User: What surface of this oxidoreductase does the nanobody cover?

Target: MTKIWKEGGFVNDDPWVVETEEVKAGSNEKAILGLDAFLEQAAGGASGLGVLIAPADDVTRLAPHLDRIALVALGFPAFNDGRAFSHASLLRSRLGFEGEVRAVGDVLIDQIPLMLRCGVDSFAVTNATAIKMLSEGRLPGIANHYQPTAKPSTDAKSYSWRRVS

Starting nanobody: EVQLVESGGGVVQPGGSLRLSCAASGFTFKYAAMYWYRQAAGIERELIAAILDEGLTFYVDSVKGRFTISRDNSENTMYLQMNSLRAEDTGLYYCATVGKRGDGPPYYYWGQGTLVTVSS

This is the structural model for those sequences.
Amino acid sequence: MTKIWKEGGFVNDDPWVVETEEVKAGSNEKAILGLDAFLEQAAGGASGLGVLIAPADDVTRLAPHLDRIALVALGFPAFNDGRAFSHASLLRSRLGFEGEVRAVGDVLIDQIPLMLRCGVDSFAVTNATAIKMLSEGRLPGIANHYQPTAKPSTDAKSYSWRRVS
Amino acid sequence: EVQLVESGGGVVQPGGSLRLSCAASGFTFKYAAMYWYRQAAGIERELIAAILDEGLTFYVDSVKGRFTISRDNSENTMYLQMNSLRAEDTGLYYCATVGKRGDGPPYYYWGQGTLVTVSS
């Protein structure tokens, strides 16, 4: 069972459905479209859309349509491909997207702190152990969670987003 | 098959430095997010640093300012420069990445670990 988690808890009544050939959003649901289907609907003037970006997709194709997007879903891939993290960061820092960014697919709880730092807001979680840990307020690597405003590192490398050339 | 081989561990005095290496093969290294984990005796492995395909880095607070993660995509190698080492940094250091076989669940690939001992 997939549950949607945001910082602060699980979401009730999430309306979003990732569409496939076999799964379509119902009348009371909102569709998350593949990139090409999204571009067709955006060209037709639709707004409030959801779009799924796979690791190999060119996320910059969303730039002319940001005002039509309510949610960008970033798919975490099947095999050793971390490009979704970079897509999240690019959406926030370069494209200035202010809507919801959601991690979908194979979300591992260990990676949630990194995804949050990349600008992800919500997480589609299917792993039962992950769901249990999140319901208990537990995240790996949050040893200082009772000090969320702990003094930021003065080292330029410690938290700031950096590109390695 | 995915292989991760750590090296560079050893014994060092407090305040000293070590540089760990992780040689990777069996996947497209330049697309992968890569991780360093640490395991002290009697404790679960903990993530301490990560580096994304474009070079964005993440550190837990206990190592910020002292450790620097980096990668060389031409050599399929990740590094961890550890400075100002402390006794609490003692442990096994693991290189890791995340993958998936076919339709199965995602899981971590781990190296064998390299031991770092900071003697007081």
């Amino acid at each position: 069972m997939t549950k949607i988690w945001k910082e602060g808890g699980f979401v009730n009544d999430d309306p979003w459905v990732v569409e496939t050939e076999e799964v379509k959003a119902g009348s009371n649901e909102k569709a998350i479209l593949g990139l090409d289907a999204f571009l067709e609907q955006a060209a037709g003037g639709a707004s409030g859309l959801g779009v799924l970006i796979a690791p190999a997709d060119d996320v910059t194709r969303l730039a002319p349509h940001l005002d039509r997007i309510a949610l960008v879903a970033l798919g975490f891939p099947a095999f050793n491909d971390g490009r979704a993290f970079s897509h999240a960061s690019l959406l926030r820092s370069r494209l200035g997207f202010e809507g919801e960014v959601r991690a979908v697919g194979d979300v591992l709880i260990d990676q949630i702190p990194l995804m949050l730092r990349c600008g992800v807001d919500s997480f589609a979680v299917t792993n039962a152990t992950a769901i249990k840990m999140l319901s208990e307020g537990r995240l790996p690597g949050i040893a200082n969670h009772y000090q969320p405003t702990a003094k930021p590192s003065t080292d330029a490398k410690s938290y700031s987003w950096r590109r390695v050339s | 098959e995915v292989q991760l081989v750590e090296s560079g561990g050893g014994v060092v005095q407090p305040g000293g430095s070590l540089r760990l290496s992780c040689a990777a093969s069996g996947f497209t290294f330049k697309y992968a997010a890569m991780y360093w984990y640490r395991q002290a005796a009697g404790i679960e492995r903990e993530l301490i640093a990560a580096i994304l395909d474009e070079g964005l880095t993440f550190y837990v607070d206990s190592v910020k300012g002292r450790f620097t993660i980096s990668r060389d995509n031409s050599e399929n190698t990740m590094y961890l420069q550890m400075n100002s080492l402390r006794a609490e940094d003692t442990g096994l250091y693991y290189c890791a990445t995340v993958g998936k076989r076919g339709d199965g669940p995602p899981y971590y690939y781990w190296g064998q670990g390299t031991l770092v001992t900071v003697s007081s």

Expert: The site spans helices and loops, mixing hydrophobic target residues (F79, F85, L108, I109, L114) with acidic D106 and D110 and basic R83 and R117. The starting nanobody, our first parent, has no reliable placement there. Structures and outcomes alike are computed, with effects drawn from comparing predicted interfaces rather than from measurement. Numbering is sequential along each chain, not an antibody scheme.

User: Characterise the outcome of changing the binder's Y to N at position 31, Y to P at 59 and V to G at 98.

Expert: Predicted binding is impaired, so the parent stays. These changes fall in CDR1, CDR2 and CDR3 respectively. Neither design has a dependable pose, so contacts cannot explain the result.

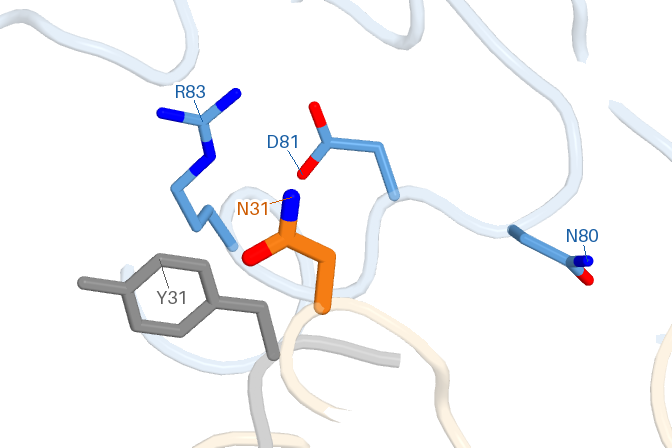
Y to N at position 31, with the old side chain gray, the new one orange, and target N80, D81 and R83 blue. In every panel, a dashed line is a polar contact in that particular model; some don't hold up in repeat predictions, and the text doesn't count them.

User: Suppose we change E to Y at position 54 and Y to L at 109. Would it be a poorer binder?

Expert: Yes, it is predicted to be poorer, and both changes are dropped. CDR2 loses a charge and CDR3 an aromatic ring, but the placement remains too uncertain to interpret.

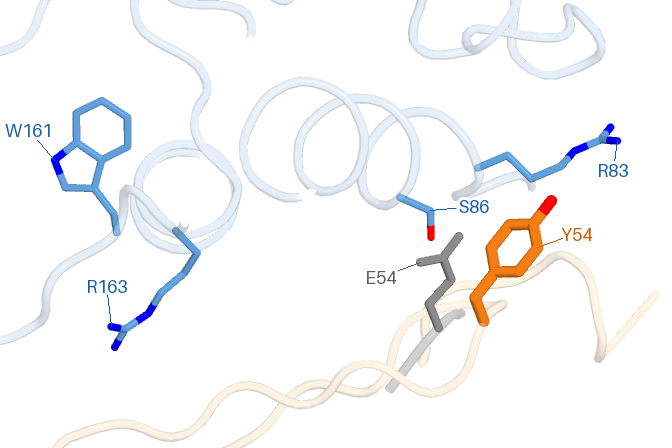
E to Y at position 54, with target R83, S86, W161 and R163.

User: With K to R at position 100, does it hold on any differently?

Expert: Yes, it is modelled to hold on better and becomes the parent. A credible pose emerges, in which R100 of CDR3 lies against target P77 and A78. It makes a backbone-to-backbone hydrogen bond with A78 and also bonds to the backbone of target G105. Arginine's broad array of hydrogen-bond donors may help settle the loop.

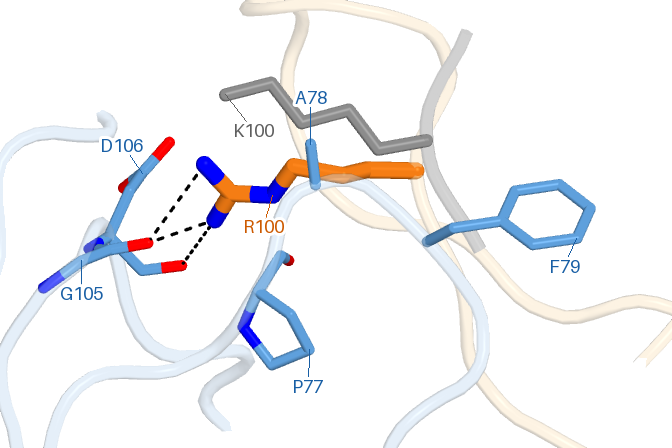
K to R at position 100, with target P77, A78, G105 and D106.

User: Do Y to D at position 31, F to W at 58 and P to L at 106 enhance predicted affinity?

Expert: No, predicted affinity is greatly diminished, and the parent stays. In the parent, Y31 meets target D81, G82 and R83, F58 rests on target L114, R117 and C118, and P106 touches target D106 and L108. The mutant cannot be placed reliably. An acid near D81 or extra bulk could be responsible, but the effects cannot be separated.

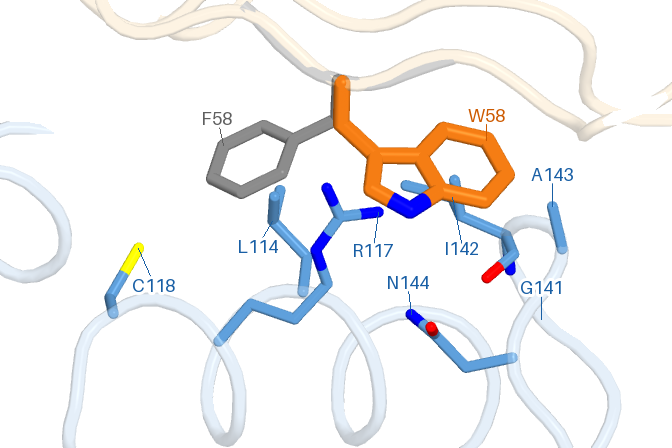
F to W at position 58, laid onto the parent's pose, with target L114, R117 and C118.

User: After F to D at position 27 and E to L at 54, how well does it bind?

Expert: Far less well, by prediction, so neither is kept. The parent's F27 in CDR1 covers target F79 and N80, while its E54 touches target S86. The mutant's pose is uncertain. Putting a charge against F79 is plausibly costly, though position 54 may contribute.

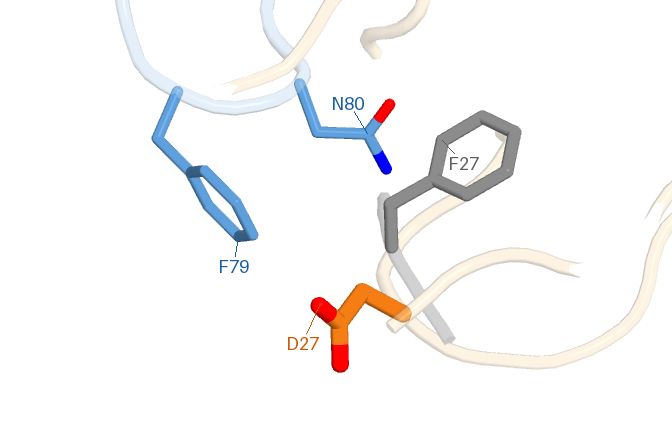
F to D at position 27, with target F79 and N80.

User: Do R to K at position 100, G to E at 104 and Y to E at 107 make it less effective?

Expert: No, it is predicted to bind more effectively and becomes the parent. K100 gives up arginine's hydrogen bonds but keeps target A78 and forms a salt bridge with target D106. Neither new glutamate makes a lasting contact. The binder also loses Y107's faint touch on target L108 and L47's contact with target I142. The salt bridge may outweigh these losses.

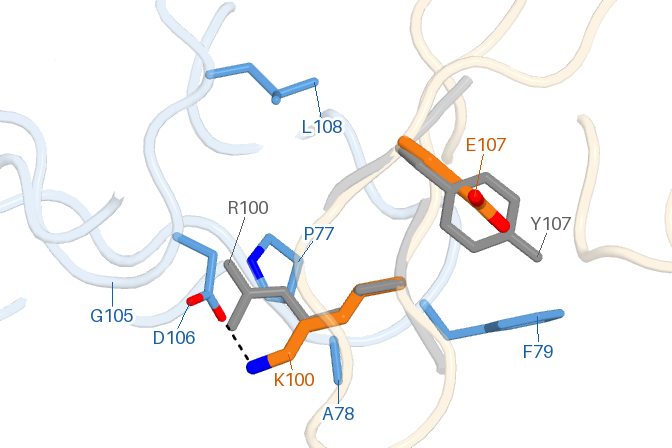
R to K at position 100 and Y to E at 107, with target A78, D106 and L108.

User: Characterise K to R at position 100 alone in this parent.

Expert: Predicted binding is impaired, so lysine stays. Both residues touch target A78 and pair with D106, and the mutant adds contact between binder L56 and target R163, so the contacts do not explain the decline. Arginine helps the starting sequence, which suggests the preference depends on the surrounding loop.

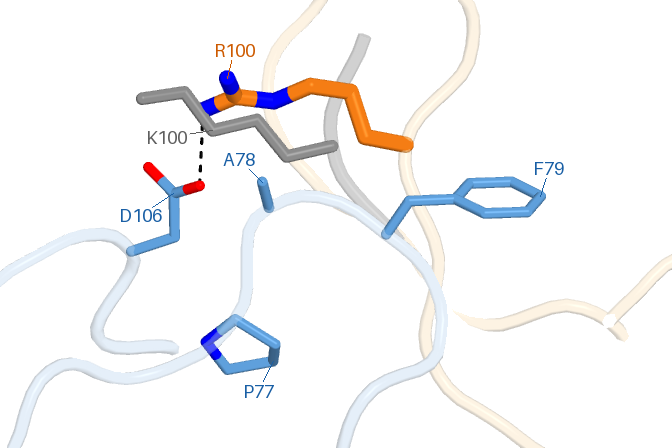
K to R at position 100, with target P77, A78, F79 and D106.

User: Suppose we change F to R at position 27, F to Y at 58 and K to M at 100. Would it be poorer?

Expert: Yes, much poorer in the prediction, and it is set aside. No trustworthy pose remains. Methionine cannot keep the salt bridge to target D106, arginine brings charge toward target F79, and tyrosine adds a hydroxyl to the ring that meets target L114. Any of these could matter.

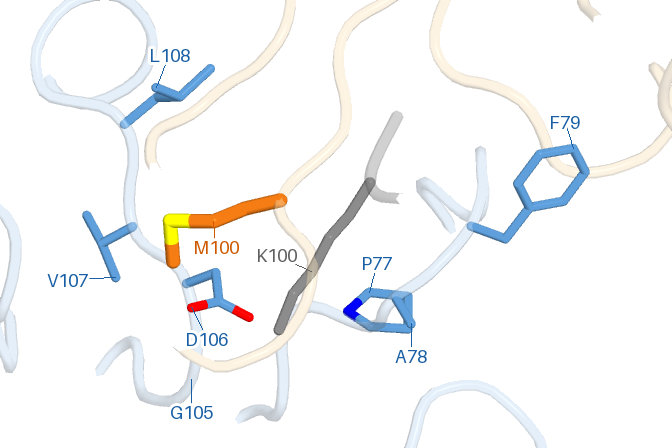
K to M at position 100, laid onto the parent's pose, with target A78, D106 and L108.

User: With E to G at position 104, P to S at 106 and Y to K at 108, does its hold change?

Expert: Yes, its modelled hold weakens, so the parent stays. S106 retains proline's contacts with target D106 and L108 and adds a hydrogen bond to D106. K108 gains a salt bridge to target D110 but loses tyrosine's contact with target L108, and binder F27 leaves target F79. Position 104 has no stable partner either way. Lost hydrophobic contact may outweigh the polar gains.

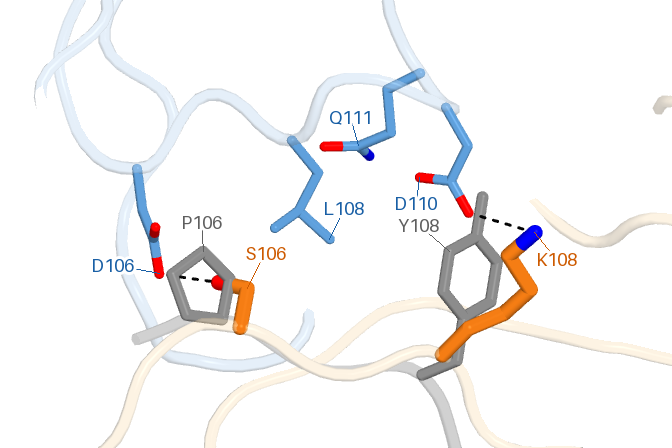
P to S at position 106 and Y to K at 108, with target D106, L108, D110 and Q111.

User: Do K to R at position 100, P to S at 106 and Y to K at 108 enhance predicted affinity?

Expert: Yes, predicted affinity is enhanced, making this the parent. The pose shifts, and S106 now hydrogen-bonds to both the backbone and side chain of target D110, with which K108 forms a salt bridge. R100 keeps the bridge to target D106 and leans on target L108 instead of A78.

Elsewhere, binder L52 reaches target L114, V98 reaches D110, and D103 gains a backbone hydrogen bond with N127, while Y35 loses its bond to target Q111. The previous mutant shares S106 and K108, so their value seems to depend on R100, E104 or both.

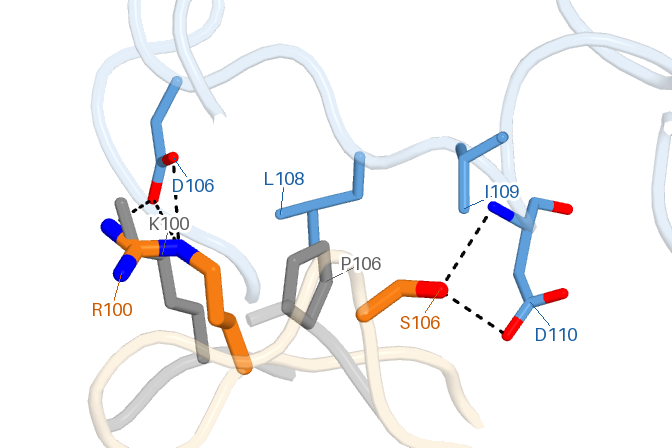
K to R at position 100 and P to S at 106, with the old binder laid onto the new pose beside target D106, L108, I109 and D110.

User: After Y to W at position 35 and V to W at 98, how well does it bind?

Expert: It is expected to bind far less well, so both are dropped. W35 still touches target L114. W98 keeps valine's contacts with target L108 and D110, loses Q111 and gains a backbone hydrogen bond with N80. The binder shifts, separating its V2 from target F79, L52 from L114 and D103 from N127. The larger rings may not fit the parent's arrangement.

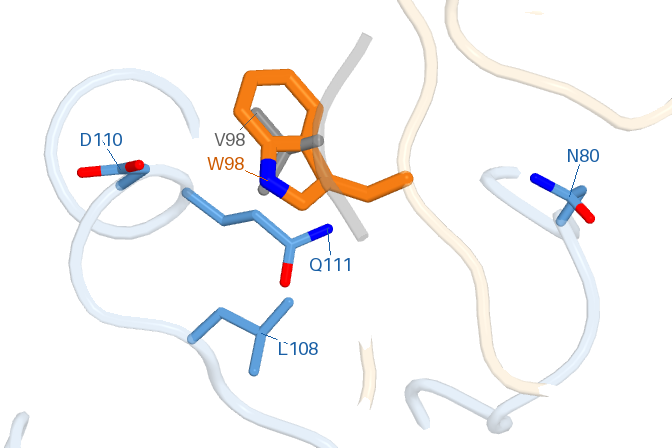
V to W at position 98, with target N80, L108, D110 and Q111.

User: Do G to D at position 55 and E to S at 107 make it less effective?

Expert: No, computed binding improves, and this becomes the parent. Position 55 in CDR2 has no persistent contact before or after, and 107 only grazes target D110. The pose moves, however: binder A33 trades target F85 for a backbone hydrogen bond with N80, D53 replaces E54 against target S86, and L56 reaches F85. The benefit may be indirect, through a reshaped CDR2 or less repulsion near D110.

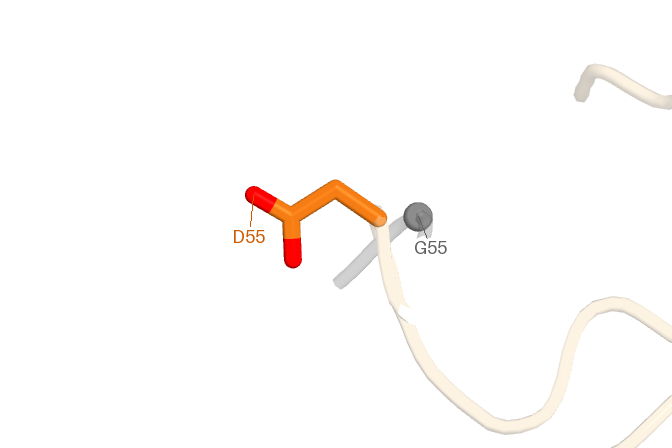
G to D at position 55, with no target residue close enough to draw.

User: With P to V at position 105, does it hold on differently?

Expert: Yes, its predicted grip loosens, so proline stays. Both residues nestle against target I109, T129, A130 and M133, but valine lacks the backbone hydrogen bond with I109. Binder S106 also loses its bond to the backbone of target D110, and D53 leaves target R83. Proline's ring probably holds CDR3 in a shape suited to those bonds.

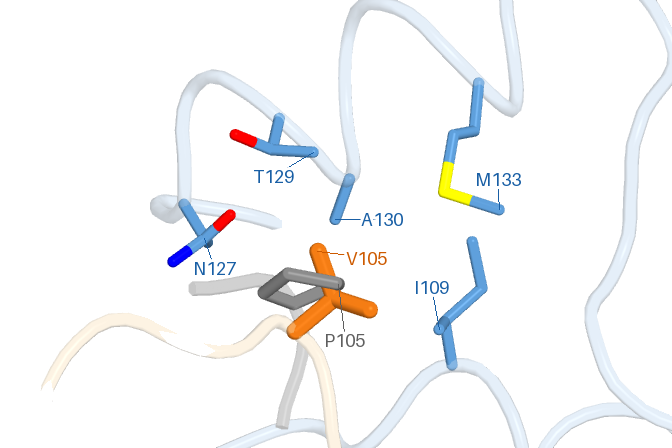
P to V at position 105, with target I109, T129, A130 and M133.

User: Do L to I at position 52 and P to T at 105 enhance predicted affinity?

Expert: No, it is diminished in the prediction, and the parent stays. I52 retains leucine's contacts with target F85 and L114. T105 touches target N127, T129 and A130 but loses I109 and M133, while binder D53 leaves target R83 and S86, and L56 leaves F85. This fits a preference for proline, although isoleucine may also disturb CDR2.

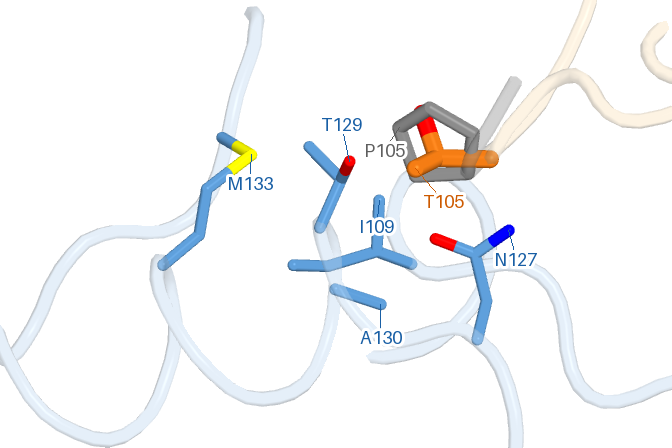
P to T at position 105, with target I109, N127, T129, A130 and M133.

User: Characterise L to Y at position 56 with S to G at 106.

Expert: Predicted binding is severely impaired, and neither is kept. The parent's L56 sits against target F85 and S89, and its S106 bonds to target D110, whereas the mutant has no dependable placement. Glycine removes a hydroxyl and may loosen the loop, and tyrosine may crowd the target helix.

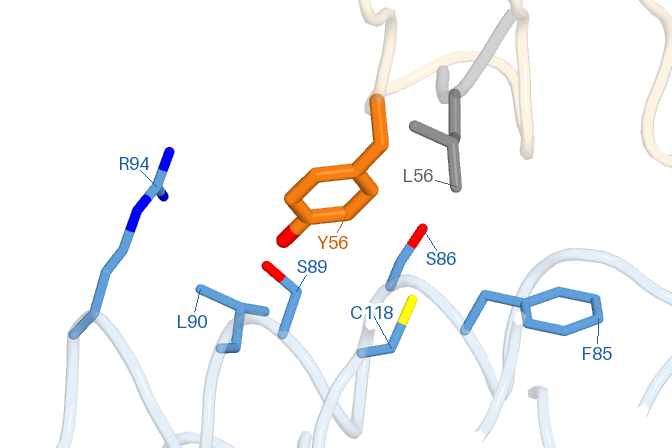
L to Y at position 56, with target F85, S86 and S89.

User: Which design is best overall, and what does this target want?

Expert: The current parent is best, with far better predicted binding than the start. It differs from the start by D55, R100, E104, S106, S107 and K108.

Final nanobody: EVQLVESGGGVVQPGGSLRLSCAASGFTFKYAAMYWYRQAAGIERELIAAILDEDLTFYVDSVKGRFTISRDNSENTMYLQMNSLRAEDTGLYYCATVGRRGDEPSSKYWGQGTLVTVSS

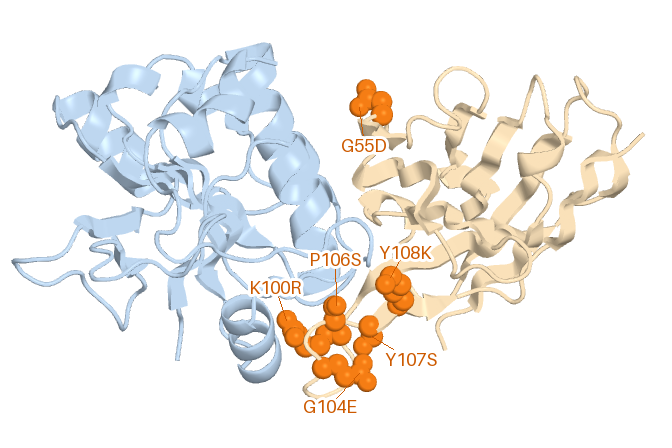
The final complex, with the target pale blue, the binder pale orange and side chains that differ from the start as orange spheres.

The predictions favor a CDR3 that complements the target's acids, with a positive residue at 100 for D106, and S106 with K108 for D110. That pair helps alongside R100 and E104, while the choice of lysine or arginine at 100 depends on context. Proline at 105 is favored against target I109 and M133.

Around this, the modelled interface rests on aromatic F27 and Y109 at target F79, Y31 at target R83, and Y35, L52, L56 and F58 across target F85 and L114, with compact V98 at target L108. The predictions disfavor valine in place of P105. They also argue against charge at 27, a neutral residue at 100, glycine at 106 and extra bulk at 35, 56, 58 or 98, though those warnings come only from combined changes.